The nanobody covers a mostly helical surface on an HPt domain-containing protein from Eubacteriales, where hydrophobic side chains lie among polar and acidic ones.

Target sequence: MDSQIKAGLMAAGVDVDEALERFMGSEAMLSRFLKKFPADQGFAALTAALEAGDHEGAVNAAHTLKGLCGNLSIKPLFTGFDRQVALMRAGDWDGAAAMMPQLTEDYNRALEAILTLD

Starting nanobody: QVQLVESGGGLVQAGDSLTLSCAASGRSISHYLMGWFRQHPGKEREFVASITSGDGSTYYADSVKGRFTISRDDVKNMVYLQMNSLKPEDTAVYYCAATLVNYNPSRAEYYAYWGQGTQVTVSS

Computed backbone of the complex, before any changes:
């Protein structure tokens, strides 16, 4: 993994060192899993569920995104989806929806950095 | 980060045409969903048009369908809004916007990157 690319991922909030521990120190394996992140449909599903008032779909999508971001060590997104799931489970749907602008910004930053792996 | 700069705004008369340009820098726009929004005085930004990456599918607000055309040139890193049959109601600040996320293209809160805007004024 190019040191400039690694620095860009870290600047976007990816804890590359933590993720490498999970992937047995394999930069090639981490890179392969990160490259799949742009194709994930979970954020679109979350957005659609919130707009439709589909609460079960929204919590399922946010919880899946939390797990994905946790496995890839994308820390701002992991923290954000973890909090969003907590709000949803507490019935605070307005609070959960209010997080979407910041989550969208963080999601875009992560995607932008990950796309430099190509 | 992708950076966006709009140009081509100005004062025109009702019935005129105008082309807005959005120059992107810092990143290739080839992966981005690109959009145009506008803000009337004292109102929130409203959706005008968007164009997907890849297949170039376009979406338009009902108020501009048939009059406005969005296009993109990923080689030149440019997005355009061709505005025909302009009306006084089209008077607004026009913003170019970009996002990498797959979501409803008509919602401004899902776009992460924004230009500074260009003023379009259509006199009656």
């Amino acid at each position: 993994m190019d040191s400039q690319i690694k620095a860009g991922l870290m600047a976007a909030g990816v804890d590359v060192d933590e993720a490498l521990e999970r992937f047995m120190g394999s930069e090639a394996m981490l890179s392969r899993f990160l490259k799949k992140f742009p194709a994930d449909q979970g954020f679109a599903a979350l957005t659609a569920a919130l707009e439709a008032g589909d609460h079960e779909g929204a919590v399922n999508a946010a919880h899946t995104l939390k797990g994905l971001c946790g496995n890839l060590s994308i820390k701002p997104l992991f923290t954000g989806f973890d909090r969003q799931v907590a709000l949803m489970r507490a019935g605070d749907w307005d609070g959960a929806a209010a997080m979407m602008p910041q989550l969208t910004e963080d999601y875009n930053r992560a995607l932008e950095a990950i796309l430099t792996l190509d | 980060q992708v950076q966006l700069v709009e140009s081509g705004g100005g004062l025109v008369q009702a019935g005129d045409s105008l082309t807005l340009s959005c120059a992107a820098s810092g990143r290739s726009i080839s992966h981005y969903l690109m959009g145009w929004f506008r803000q009337h005085p004292g109102k929130e930004r409203e959706f005008v048009a968007s164009i997907t990456s890849g297949d170039g599918s376009t979406y338009y607000a009902d108020s501009v369908k048939g009059r406005f055309t969005i296009s993109r040139d990923d080689v030149k890193n440019m997005v355009y809004l061709q505005m025909n049959s302009l009306k006084p109601e089209d008077t607004a600040v026009y913003y170019c916007a970009a996002t990498l996320v797959n979501y409803n293209p008509s919602r401004a809160e899902y776009y992460a990157y924004w230009g500074q805007g260009t003023q379009v004024t259509v006199s009656s």

Numbering is sequential along each chain. The structures and binding effects described here are computed, and none has been measured.

Initially, the nanobody's CDR3 reaches target Phe43, Thr47, Glu51, Tyr107, Asn108, Leu111, Glu112 and Leu115, while CDR1 also meets the last two. Every substitution is in the nanobody, and each design is compared with the baseline, the best design so far.

## Design 1

Q: What do Thr99 to Val and Tyr103 to Trp, both in CDR3, do?

A: They are predicted to impair binding. Thr99 hydrogen-bonds to target Asn108, and Tyr103 rests against target Thr47. Valine lacks the hydroxyl and tryptophan adds bulk, but the variant cannot be placed reliably, so either could be responsible. The baseline stays.

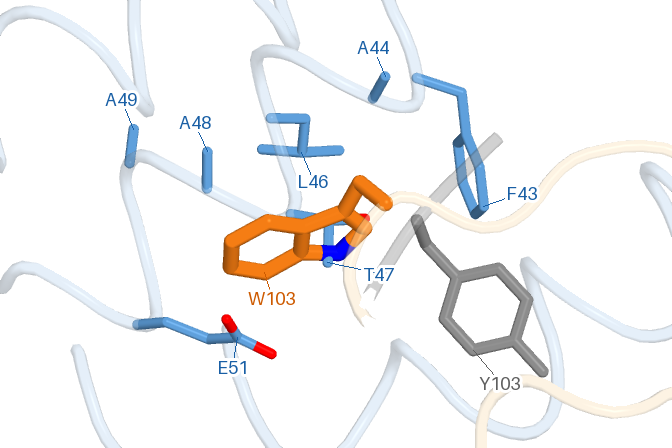
Tyr103 to Trp, overlaid on the earlier pose near target Thr47 and Glu51, with the old side chain gray, the new orange and target residues blue. Here and below, any dashes link polar atoms that lie close in one sampled model; only those that persist from model to model count as bonds in the text.

## Design 2

Q: How do Tyr32 to Trp in CDR1 and Leu100 to Ile in CDR3 fare?

A: The design is predicted to bind far more weakly and is dropped. Tyr32 hydrogen-bonds to target Glu112; Leu100 nestles against target Leu111, Glu112 and Leu115, its backbone bonded to Asn108. Either new shape might fit poorly, but no dependable pose emerges to tell.

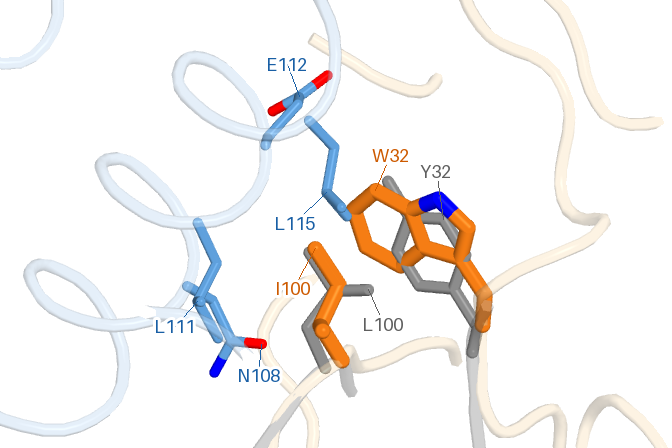
Leu100 to Ile and Tyr32 to Trp near target Leu111, Glu112 and Leu115.

## Design 3

Q: What follows from Val101 to Ile and Tyr113 to Trp in CDR3?

A: The pair is computed to be favorable and enters the baseline. Ile101 keeps valine's contacts with target Phe43 and Tyr107, adding Thr104 and Asn108. Trp113 extends from target Asn108 to Glu112. Nanobody Tyr103 also gains contact with target Ala48 and a hydrogen bond to Glu51. The larger side chains probably cover the surface better.

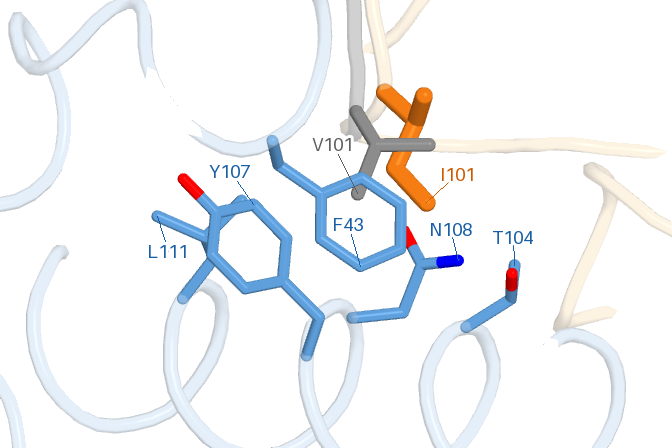
Val101 to Ile beside target Phe43, Thr104, Tyr107 and Asn108.

## Design 4

Q: What happens with Trp113 to Tyr alone?

A: The design is far inferior by the score, so Trp113 stays. Tryptophan lies across target Asn108 and Glu112, whereas the tyrosine variant has no trustworthy placement. The broader ring apparently matters in this background.

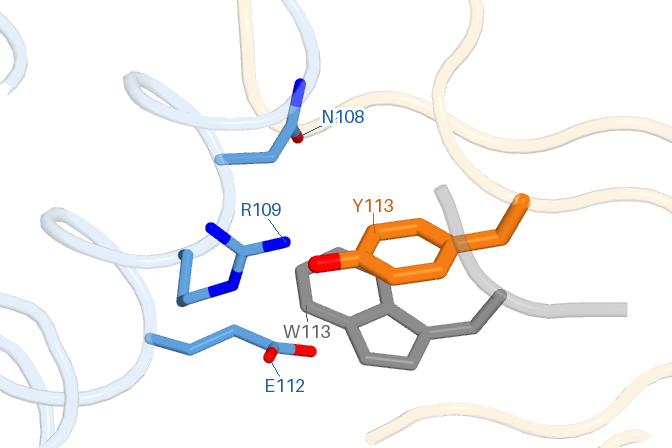
Trp113 to Tyr near target Asn108, Arg109 and Glu112.

## Design 5

Q: What about His31 to Arg in CDR1 with Glu109 to Gln in CDR3?

A: They are predicted to improve binding, and both are kept. Arg31 retains histidine's contact with target Leu115 and adds a salt bridge to Asp118. Glu109 only grazes target Thr104, and Gln109 only grazes Thr104 and Pro101. Both substitutions make the nanobody more positive, which may suit this acidic surface.

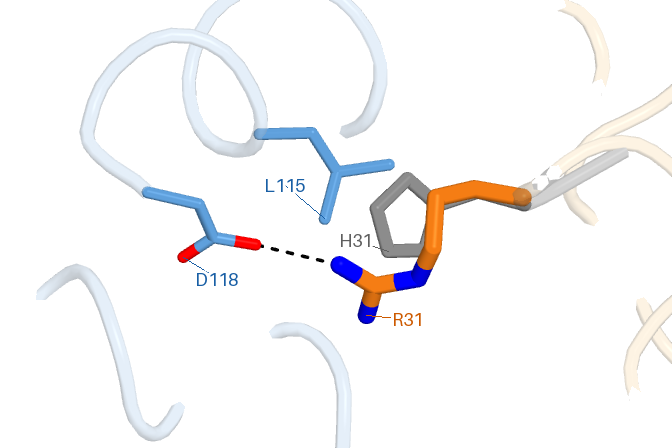
His31 to Arg beside target Leu115 and Asp118.

## Design 6

Q: How do Tyr103 to Phe and Asn104 to Lys affect CDR3?

A: The design is predicted to bind more tightly and becomes the baseline. Phe103 keeps target Ala44 and Thr47, trades Ala48 for Phe43, and gives up the hydrogen bond to Glu51, as does nanobody Tyr110. Lys104 forms a salt bridge with target Glu51, which asparagine only brushes. Phenylalanine plausibly suits the nonpolar patch, but the two effects are not separated.

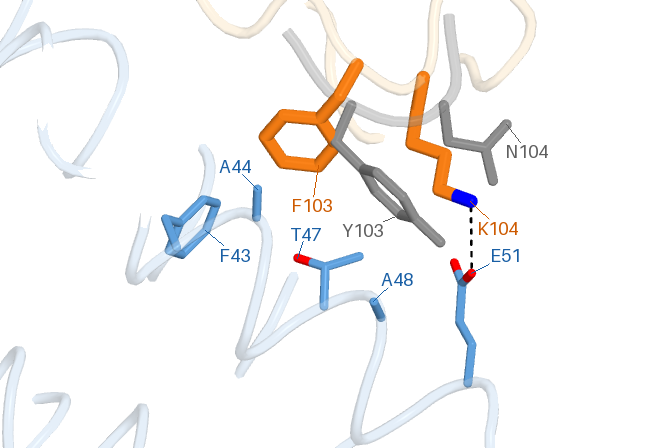
Tyr103 to Phe and Asn104 to Lys near target Phe43, Thr47 and Glu51.

## Design 7

Q: What does Lys104 to Pro do?

A: It is computed to be strongly unfavorable and is discarded. The salt bridge to target Glu51 disappears and proline makes no lasting contact, although nanobody Tyr110 regains its bond to Glu51. Proline also restricts the backbone, which may disturb the loop.

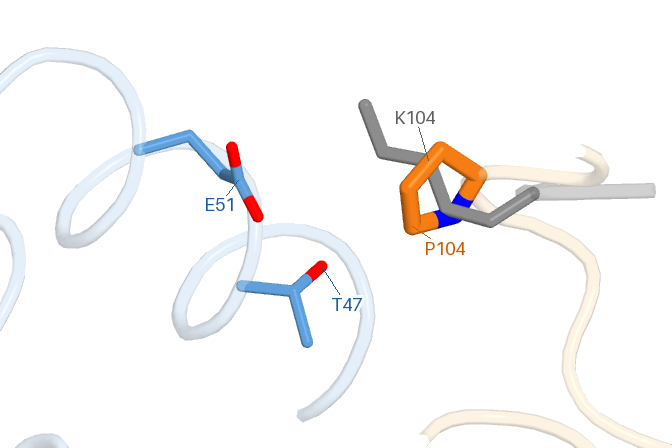
Lys104 to Pro near target Thr47 and Glu51.

## Design 8

Q: How does Lys104 to Val combine with Trp113 to Tyr?

A: The pair is predicted to impair binding greatly, leaving the baseline unchanged. Val104 loses hold of target Glu51. Tyr113 still touches target Asn108 but trades packing against Glu112 for a hydrogen bond. Nanobody Arg27 gains a salt bridge to Glu112, while Gln1 and Val2 let go of it and Phe103 leaves target Thr47. Given design 4, losing tryptophan could suffice to explain this.

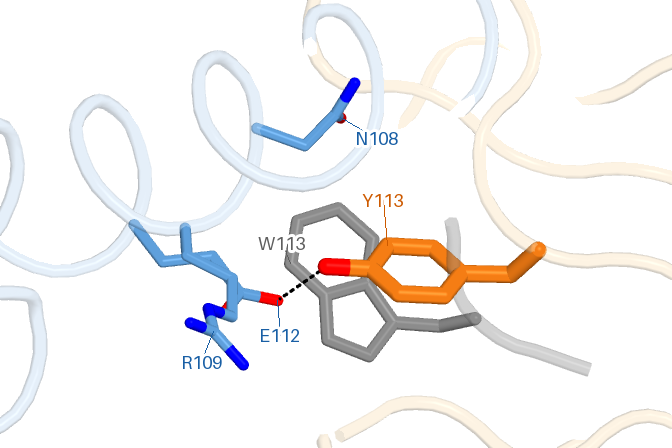
Trp113 to Tyr beside target Asn108, Arg109 and Glu112.

## Design 9

Q: What comes of Phe103 to Thr and Tyr110 to Leu in CDR3?

A: The design is inferior by the score and is set aside. Thr103 retains target Ala44 but loses Phe43 and Thr47. Leu110 keeps the backbone bond to target Asn108 but loses Thr47 and Thr104, and nanobody Tyr32 stops packing against target Glu112. Removing both rings probably leaves too little surface covered.

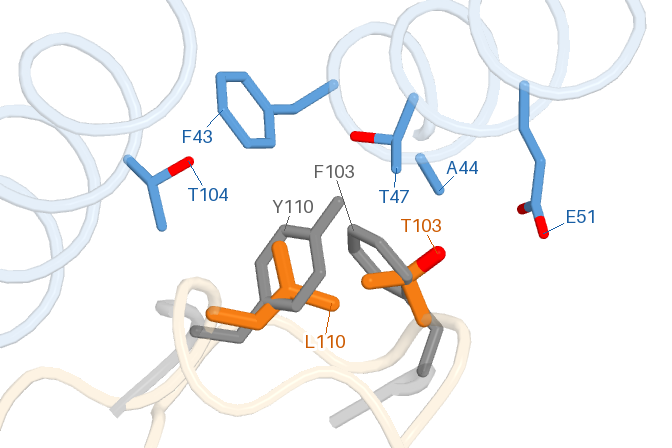
Tyr110 to Leu and Phe103 to Thr near target Phe43, Ala44, Thr47 and Thr104.

## Design 10

Q: What is the effect of Lys104 to Ala?

A: It is predicted to improve binding and joins the baseline. Alanine has no stable target contact, so the Glu51 salt bridge goes, and nanobody Tyr110 loses touch with target Thr104. The contacts do not explain the gain. The bridge appears dispensable, suggesting that proline's penalty comes from loop geometry.

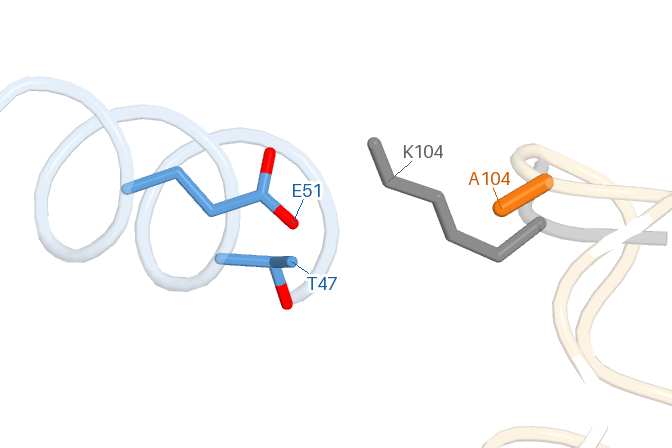
Lys104 to Ala near target Thr47 and Glu51.

## Design 11

Q: How do Arg27 to Ser and Arg31 to Tyr affect CDR1?

A: The design is predicted to bind much more weakly, so both arginines stay. Ser27 loses arginine's contact with target Glu112. Tyr31 keeps target Leu115 but cannot form the Asp118 salt bridge, and nanobody Tyr32 disengages from Glu112. Removing positive charge beside these acids is a likely cause, though each substitution's share is unknown.

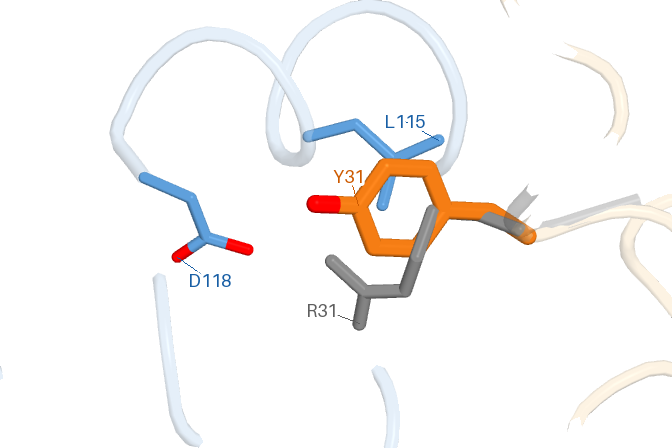
Arg31 to Tyr beside target Leu115 and Asp118.

## Design 12

Q: What does Tyr110 to Phe do?

A: The design is superior by the score and becomes the baseline. Both residues touch target Thr47 and bond through their backbone to Asn108, so the contacts leave the gain unexplained. Perhaps an unpaired hydroxyl is costly here.

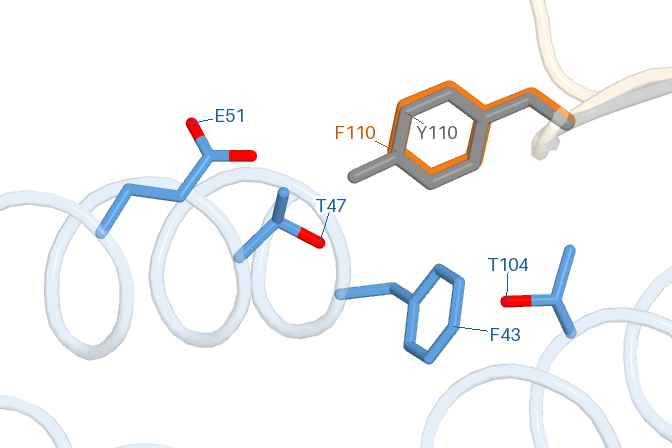
Tyr110 to Phe near target Phe43, Thr47, Glu51 and Thr104.

## Design 13

Q: What follows from Tyr32 to Phe with Ile101 to Val?

A: The pair is computed to be unfavorable and is not kept. Phe32 loses both packing and hydrogen bonding with target Glu112, and nanobody Val2 loses its backbone bond there, while Trp113 gains target Arg109. Val101 preserves isoleucine's contacts with target Phe43, Tyr107 and Asn108, making the missing hydroxyl the likelier cause.

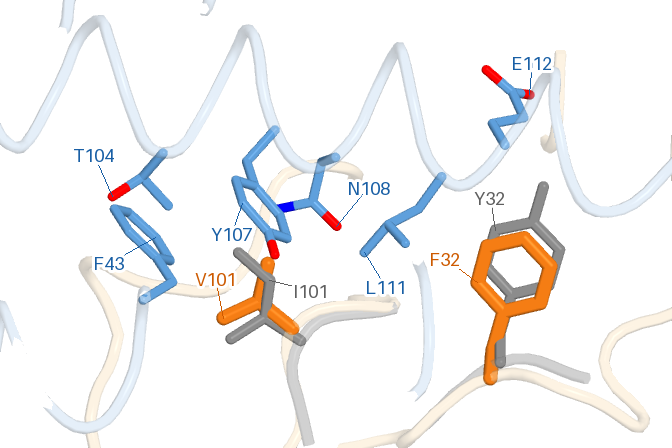
Ile101 to Val and Tyr32 to Phe near target Phe43, Tyr107, Asn108 and Glu112.

## Design 14

Q: How does Tyr32 to Ser fare?

A: It is predicted to impair binding, so Tyr32 remains. Serine makes no sustained contact, and the bonds from nanobody positions 32 and 2 to target Glu112 again vanish. A hydroxyl apparently needs tyrosine's reach.

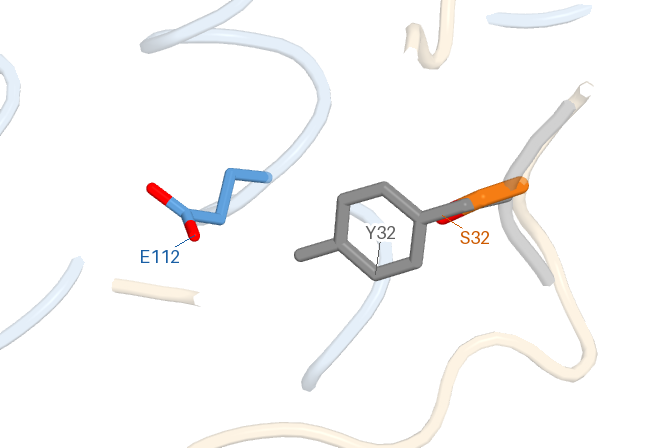
Tyr32 to Ser near target Glu112.

## Design 15

Q: What about Thr52 to Ser in CDR2 with Trp113 to Tyr?

A: The design is far inferior by the score and is dropped. Position 52 has no steady contact either way. Tyr113 hydrogen-bonds to target Glu112 but loses tryptophan's packing there and at Asn108. Nanobody Val2, Tyr32 and Ile101 also lose interactions with those residues, although Arg31 gains a bond to target Leu115's backbone and Ile101 reaches Thr104. Losing tryptophan is again the probable cause.

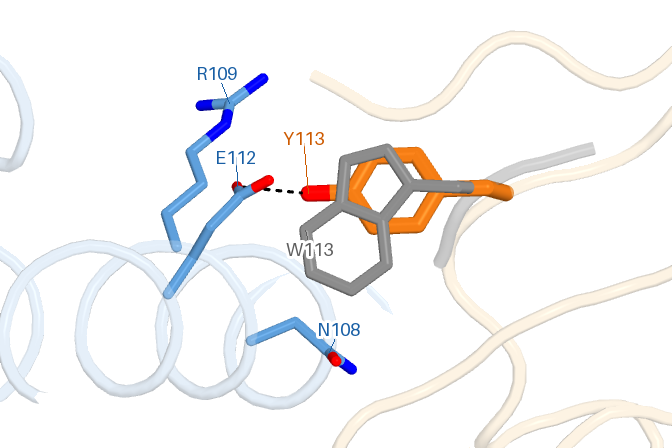
Trp113 to Tyr near target Asn108, Arg109 and Glu112.

## Design 16

Q: What do Phe103 to Tyr and Trp113 to Arg do?

A: They are computed to be highly unfavorable, and the baseline stands. Phe103 covers target Phe43, Ala44 and Thr47, and Trp113 covers Asn108 and Glu112; the variant yields no reliable pose. Arginine may lack the broad face needed, but its effect is not isolated.

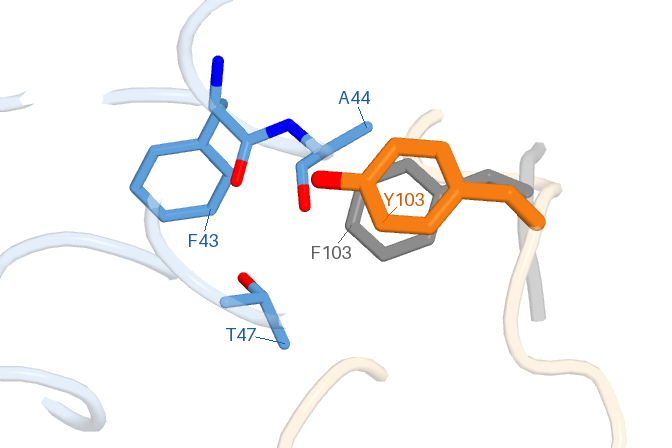
Phe103 to Tyr near target Phe43, Ala44 and Thr47.

## What the predictions favor

Design 12 is the best overall, far superior to the start by the score, with a confidently modelled interface. It carries His31 to Arg, Val101 to Ile, Tyr103 to Phe, Asn104 to Ala, Glu109 to Gln, Tyr110 to Phe and Tyr113 to Trp.

Final nanobody: QVQLVESGGGLVQAGDSLTLSCAASGRSISRYLMGWFRQHPGKEREFVASITSGDGSTYYADSVKGRFTISRDDVKNMVYLQMNSLKPEDTAVYYCAATLINFAPSRAQFYAWWGQGTQVTVSS

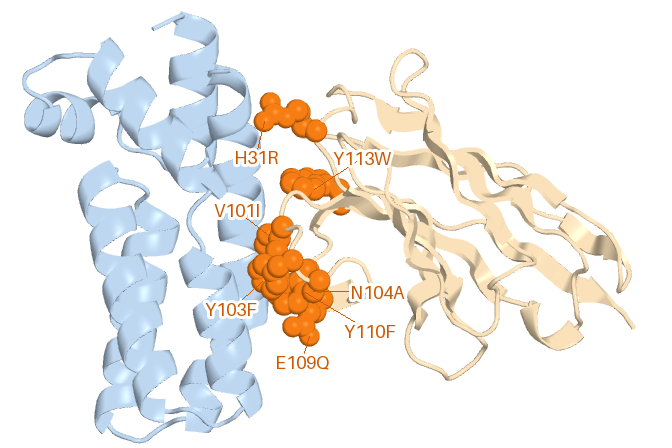
The final complex, target pale blue and nanobody pale orange, with side chains that differ from the start as orange spheres.

The predictions favor hydrophobic coverage from CDR3: Leu100 against target Leu111 and Leu115, Ile101 against Phe43 and Tyr107, Phe103 and Phe110 around Thr47, and especially Trp113 across Asn108 and Glu112. Target Asn108 also takes hydrogen bonds from nanobody Thr99 and the CDR3 backbone.

For the target's acids, they favor long polar or positive partners: nanobody Tyr32 and Arg27 at Glu112, Arg31 at Asp118 and Arg107 at Glu51, although the arginines are never tested singly. At nanobody position 104, alanine is preferred to a salt-bridging lysine.

They argue against proline at 104, replacing Tyr32 or Trp113, and removing both CDR1 arginines or both rings at 103 and 110.